Edits to a minibinder against a Falkowbacteria protein

The target was an N-terminal domain-containing protein from Candidatus Falkowbacteria.

Target sequence, possibly a single domain: MTISVKSNWTGSKNTSELVRKQIAERWGEDEAKRYNPFENCLTFKQWLKNGCVVRKDEKAIRSFIVIEKKDKKTGAVIEKRLKTIYLFYEKQVESRA

Starting binder: QNSSYFNLDLSGMSISEIKKALREELGIEDADKFYDAMDAIKNAKDDEESMDALWRIRELMSDGSEDDWYSVQEFMRQFLLQ

All structures and outcomes here were predicted by computer, and none was measured in an experiment.

The first mutant carried the binder edit E25V, and predicted affinity fell. E25 sat in helix 1 without a steady target contact, yet with valine there the binder could not be placed confidently. Valine may have suited the helix less well, but the contacts gave no explanation. The starting binder remained the working design.

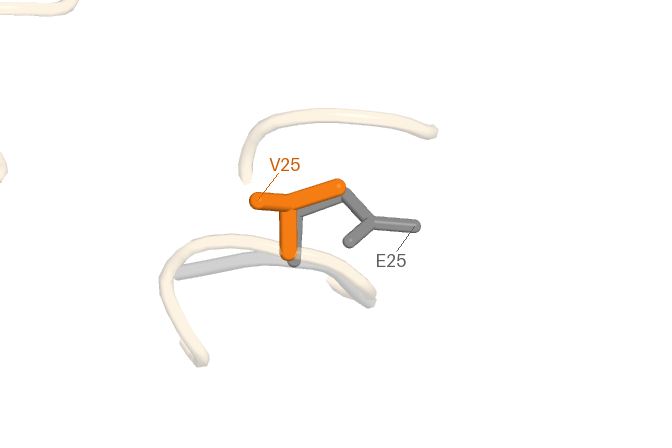
E25V is shown with the old side chain gray and the new one orange; target residues, blue in close-ups, are too distant to appear here. Only one of the repeated predictions is pictured each time, with dashes for its possible hydrogen bonds; the discussion ignores those that don't recur across predictions.

With D67E, the modelled interaction got stronger. This edit in helix 4 kept the negative charge and added one carbon of reach. Neither side chain held a steady target contact, and the binder's neighbouring E66 lost its hydrogen bond to the backbone of target K56, so the contacts did not account for the gain. This mutant became the working design.

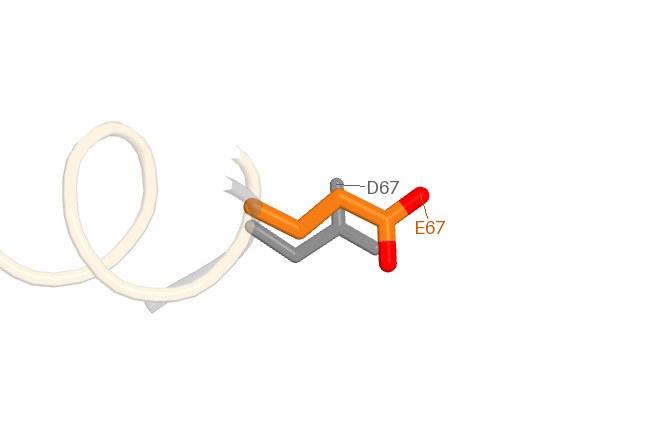
D67E is shown with no target residue near enough to draw.

The next mutant combined E66R, E74D and R77L in helix 4, and predicted affinity fell sharply. Position 66 traded packing against target K56 for a salt bridge with target E94. Position 74 went from packing against target R96 to forming a salt bridge with it, and leucine at 77 lay against target L48 as arginine had. Binder Y70 also gained a hydrogen bond to target E94. Nothing in these contacts explained the fall, and the mutant was dropped.

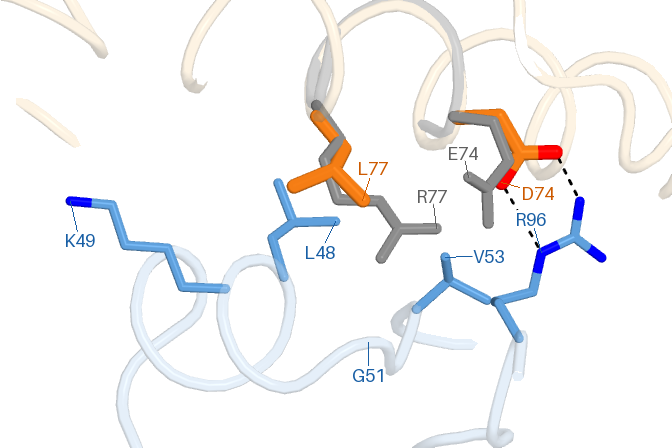
R77L and E74D are shown with target L48, K49, G51, V53 and R96.

M51W, S65W and L80W together made the modelled interaction much weaker. M51 in helix 3 had rested against the target's aromatic Y86 and F88, while S65 in a loop and L80 in helix 4 had only grazed target K56 and L48, respectively. No reliable arrangement of the complex emerged. Three bulky rings may have been more than the interface could accommodate, and none was kept.

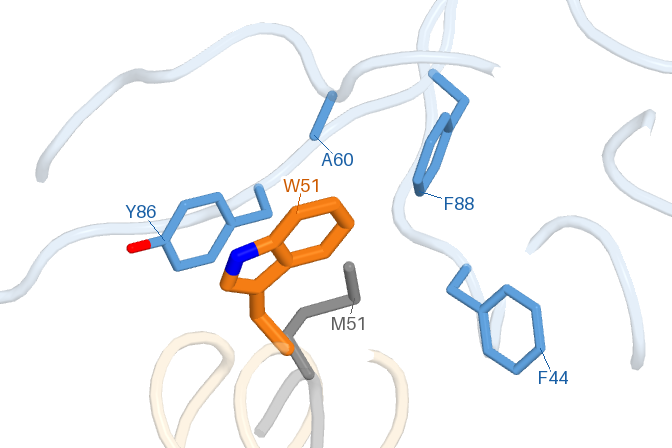
M51W is shown with target F44, A60, Y86 and F88.

Predicted affinity fell steeply with M51L, S62T and R77Q, and the binder's placement became uncertain. Beforehand, M51 had met target Y86 and F88, the loop residue S62 had brushed target K56, and R77 had leaned on target L48. Branched leucine may have fitted the aromatic pair less well than flexible methionine, though the other edits could equally have been responsible. The working design stood.

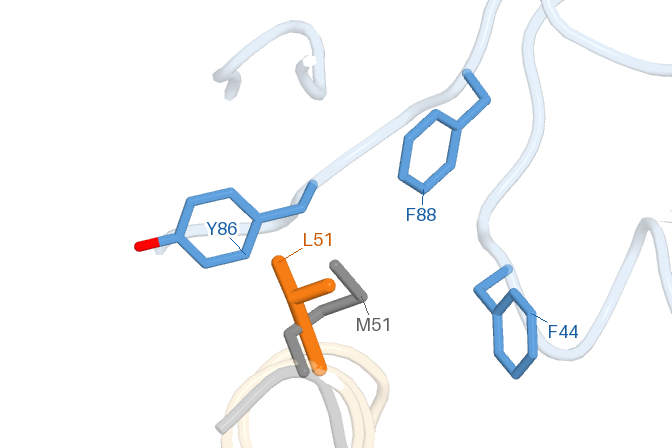
M51L, laid onto the earlier design's pose, is shown with target F44, Y86 and F88.

L81K on its own left the modelled interaction far weaker. L81, at the end of helix 4, had no lasting contact with the target, yet the mutant gave no dependable complex. The contacts did not reveal why exchanging a hydrophobic side chain for a charged one mattered here, and the leucine stayed.

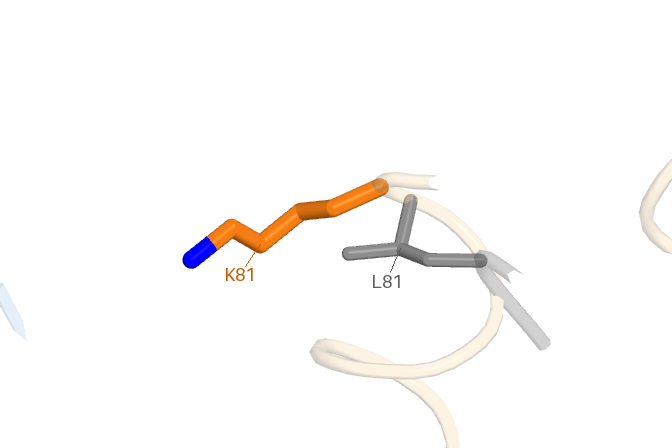
L81K is shown with no target residue within drawing distance.

With W69H, predicted affinity fell a long way. From helix 4, W69 had donated a hydrogen bond to the backbone of target V54 and packed against target K56. With histidine, the binder had no convincing position. Histidine can also donate a hydrogen bond, but its smaller ring probably could not supply the same reach and packing surface. Tryptophan was retained.

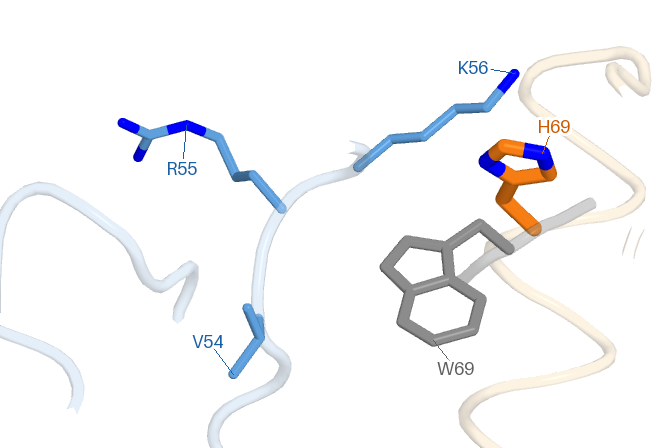
W69H, laid onto the earlier design's pose, is shown with target V54, R55 and K56.

S50V and E74D came next, and predicted affinity rose. In helix 3, serine had only skimmed target K45, whereas valine packed against both F44 and K45, plausibly because its methyl groups suited the aromatic ring and the lysine's hydrocarbon stem. In helix 4, D74 formed a salt bridge with target R96 where glutamate had simply rested against it. Binder D46 also gained packing against target K83. Neither edit was tested alone, and both joined D67E in the working design.

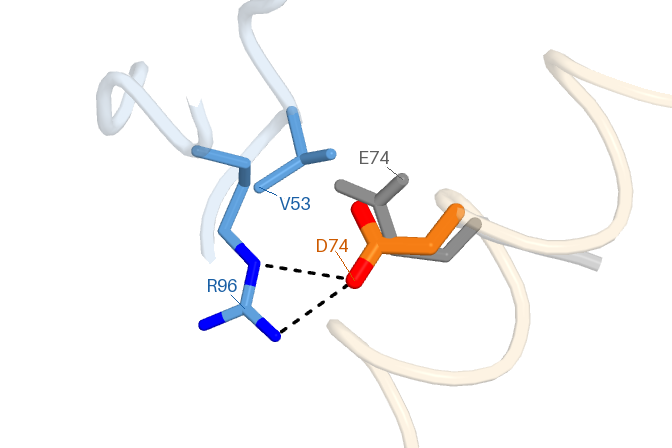
E74D is shown with target V53 and R96.

The modelled interaction got much weaker with E48L and G64Y, and no trustworthy complex was found. E48 in helix 3 had lightly touched target T84 and Y86, while the backbone of G64 had hydrogen-bonded to target K56. Glycine permits loop shapes that other residues resist, so tyrosine may have disturbed that bond, although its effect could not be separated from the leucine's. Both edits were discarded.

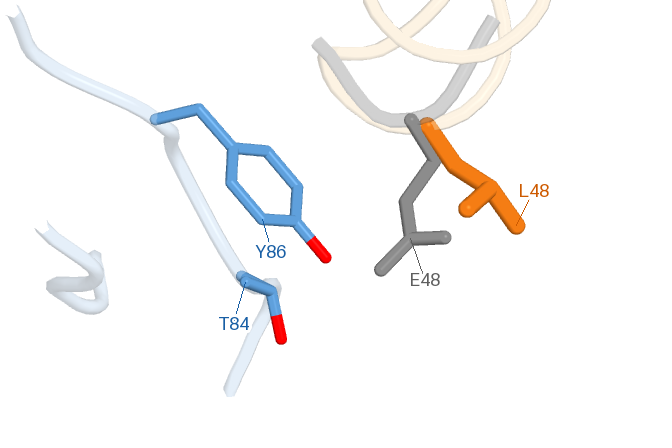
E48L, laid onto the earlier design's pose, is shown with target T84 and Y86.

When I41W and K42R were made in helix 2, predicted affinity fell. Tryptophan kept isoleucine's packing and backbone hydrogen bond with target K45 and also reached target F44 and L48. Position 42 went from a glancing contact with K45 to a hydrogen bond through its own backbone. Elsewhere, binder W69 and M76 gained packing against F44, but binder V50, M51 and W69 lost theirs against target F44, F88 and R55, respectively. Binder R58 also came near the like charge of target K56. This rearrangement seemed to cost more than it offered, and it was not adopted.

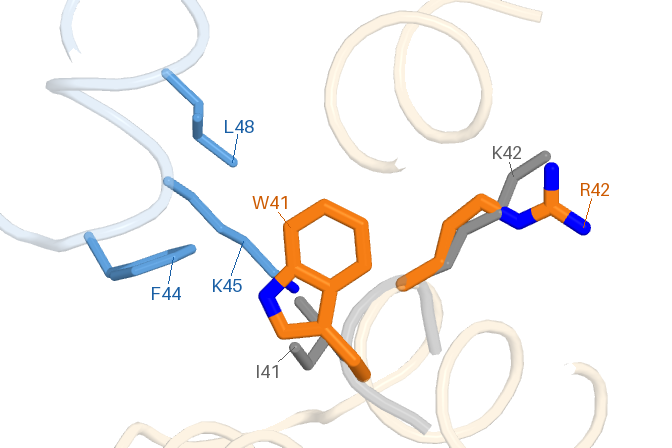
I41W and K42R are shown with target F44, K45 and L48.

Pairing D47N with G64S made the modelled interaction far weaker and left the binder's position unresolved. D47 in helix 3 had packed against target I85 and hydrogen-bonded to the backbone of target Y86. Asparagine has a similar shape, so the loss of glycine beside target K56 was a plausible, though unproven, cause. The working design was unchanged.

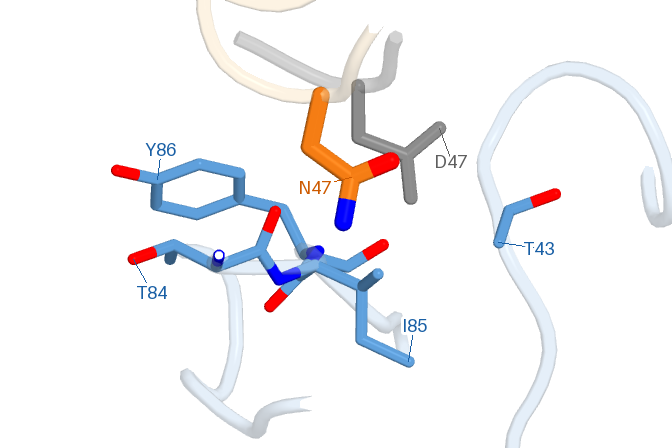
D47N, laid onto the earlier design's pose, is shown with target T43, T84, I85 and Y86.

A mutant with D47N, G64S and L80M showed a large fall in predicted affinity. L80 had made only faint contact with target L48, and a more flexible methionine there did not restore a credible complex alongside the other two edits. This mutant was set aside.

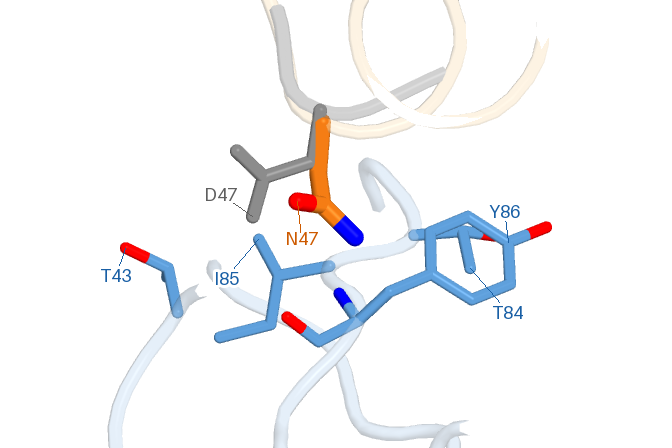
D47N from this mutant is overlaid on the earlier design's pose beside target T43, T84, I85 and Y86.

With S3I, S4P and D47N, the modelled interaction weakened greatly, and the binder could not be reliably positioned. The serines lay in the binder's opening loop without steady target contacts, so only D47, against target I85 and Y86, had been at the interface. The contacts could not distinguish a cost of losing its charge from one of altering the loop. The working design again stood.

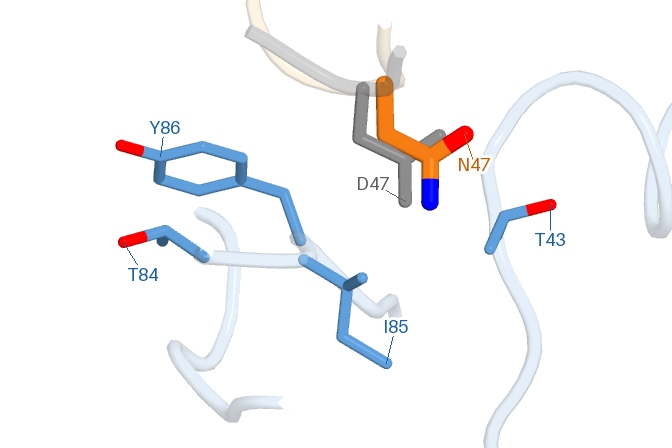
Target T43, T84, I85 and Y86 are drawn around D47N, superimposed on the earlier design's pose.

The single edit Q73W in helix 4 sent predicted affinity sharply down. Glutamine had packed against target F44, V53 and V54 and hydrogen-bonded to the V54 backbone. Tryptophan extended that packing to target L48 and C52, and bonded to the C52 backbone instead. Binder I41 shifted its packing from target K45 to F44, Y70 exchanged packing for a hydrogen bond with target E94, and L80 settled against target L48. The slim amide apparently suited this target strand better than a large ring did, so glutamine stayed.

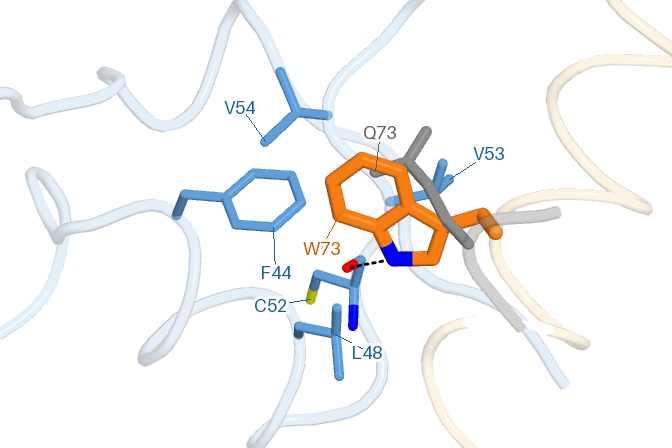
Q73W is shown with target F44, L48, C52, V53 and V54.

Together, A40K, D47N and W55D made the modelled interaction stronger. N47 preserved aspartate's packing against target I85 and its hydrogen bond to the Y86 backbone, suggesting that these contacts needed no negative charge. Positions 40 in helix 2 and 55 in helix 3 had no steady target contact before or after. Binder I41 and L80 gained packing against target F44 and L48, respectively, while V50 lost its packing against F44. The benefit may have been indirect, and no single edit could be credited. All three entered the working design, showing that an edit seen in several weaker mutants could still belong to a stronger one.

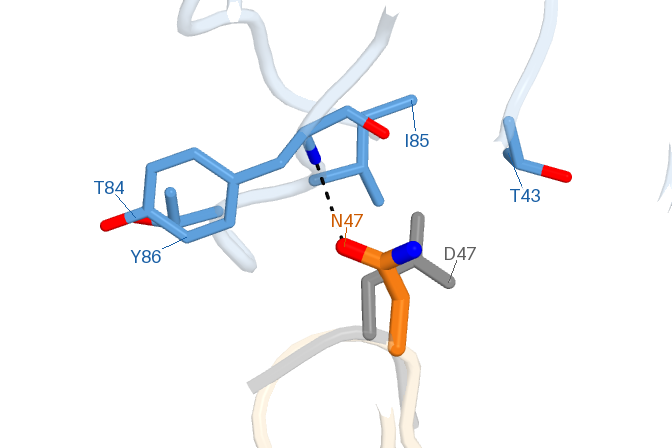
D47N is shown with target T43, T84, I85 and Y86.

I41W was then tried alone, and predicted affinity fell heavily. Isoleucine had nestled against target F44 and K45, with its backbone hydrogen-bonded to K45, while tryptophan yielded no well-defined complex. As in the earlier pairing with K42R, the ring was probably too bulky for this site, and isoleucine was kept.

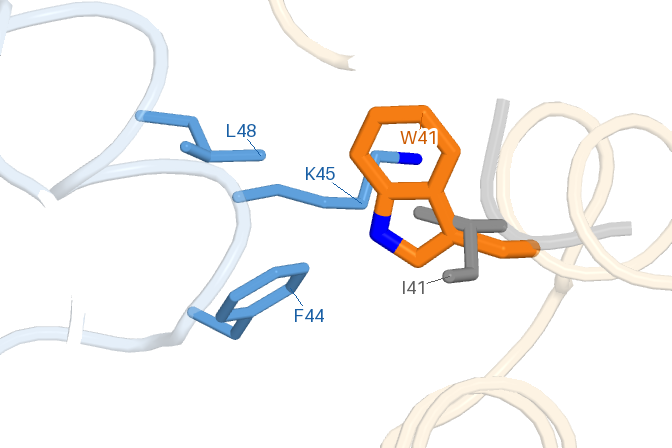
I41W, laid onto the earlier design's pose, is shown with target F44, K45 and L48.

With N7D, R77L and L81K, the modelled interaction got weaker. R77 had hydrogen-bonded to the backbone of target L48 and packed against L48 and G51, but leucine kept only the L48 packing. Position 7 in the opening loop and position 81 had no steady target contact either way. Binder Y70 and L80 also lost packing against target E94 and L48, respectively. Losing arginine's long, polar side chain may have contributed, and the edits were not kept.

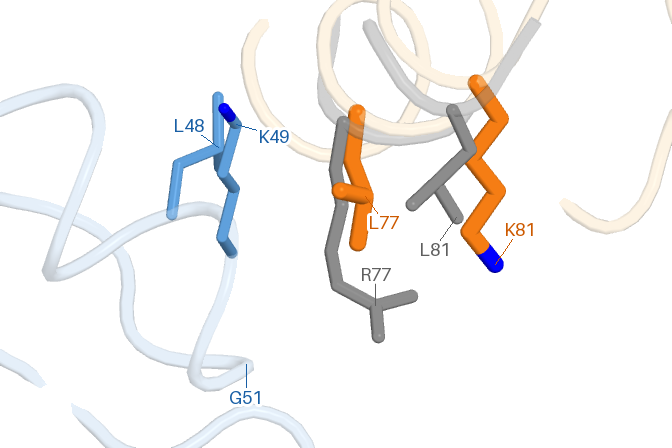
R77L and L81K are shown with target L48, K49 and G51.

The best design overall carried A40K, D47N, S50V, W55D, D67E and E74D. Its interface was confidently modelled, and its predicted affinity was far above that of the start.

Final binder: QNSSYFNLDLSGMSISEIKKALREELGIEDADKFYDAMDKIKNAKDNEEVMDALDRIRELMSDGSEEDWYSVQDFMRQFLLQ

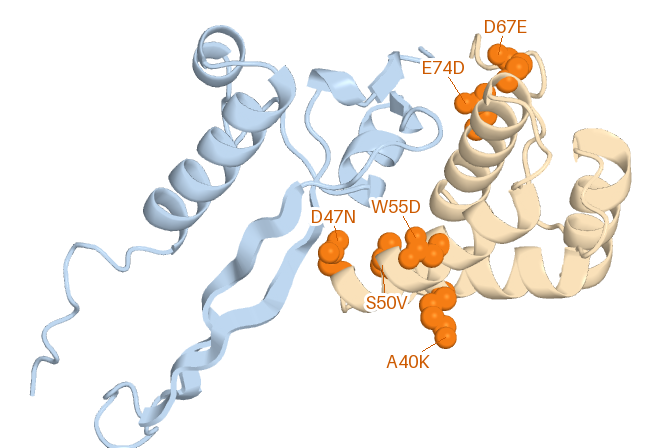
The whole final complex is shown with the target pale blue, the binder pale orange and the side chains that differ from the start as orange spheres.

Taken together, the predictions favored moderately sized hydrophobic side chains around target F44, K45 and L48, supplied by binder I41, V50, L54 and L80, with M51 against target Y86 and F88. They also favored side chains able to hydrogen-bond to the target's backbone: binder W69 and Q73 to V54, N47 to Y86, R58 to E58, and R77 to L48. Acidic binder residues met the target's positive charges, with D46 and E48 at K83, and E67 and D74 at R96, while the binder's aromatic Y70 covered target V53, R55, E94 and R96.

The predictions argued against tryptophan at binder positions 41 and 73 and histidine at 69, and against E25V and L81K away from the interface. Replacing M51, G64 or R77 also fared poorly, though only combined edits tested those positions. Extra contacts did not reliably raise predicted affinity, and this target seemed to favor a close fit over added bulk.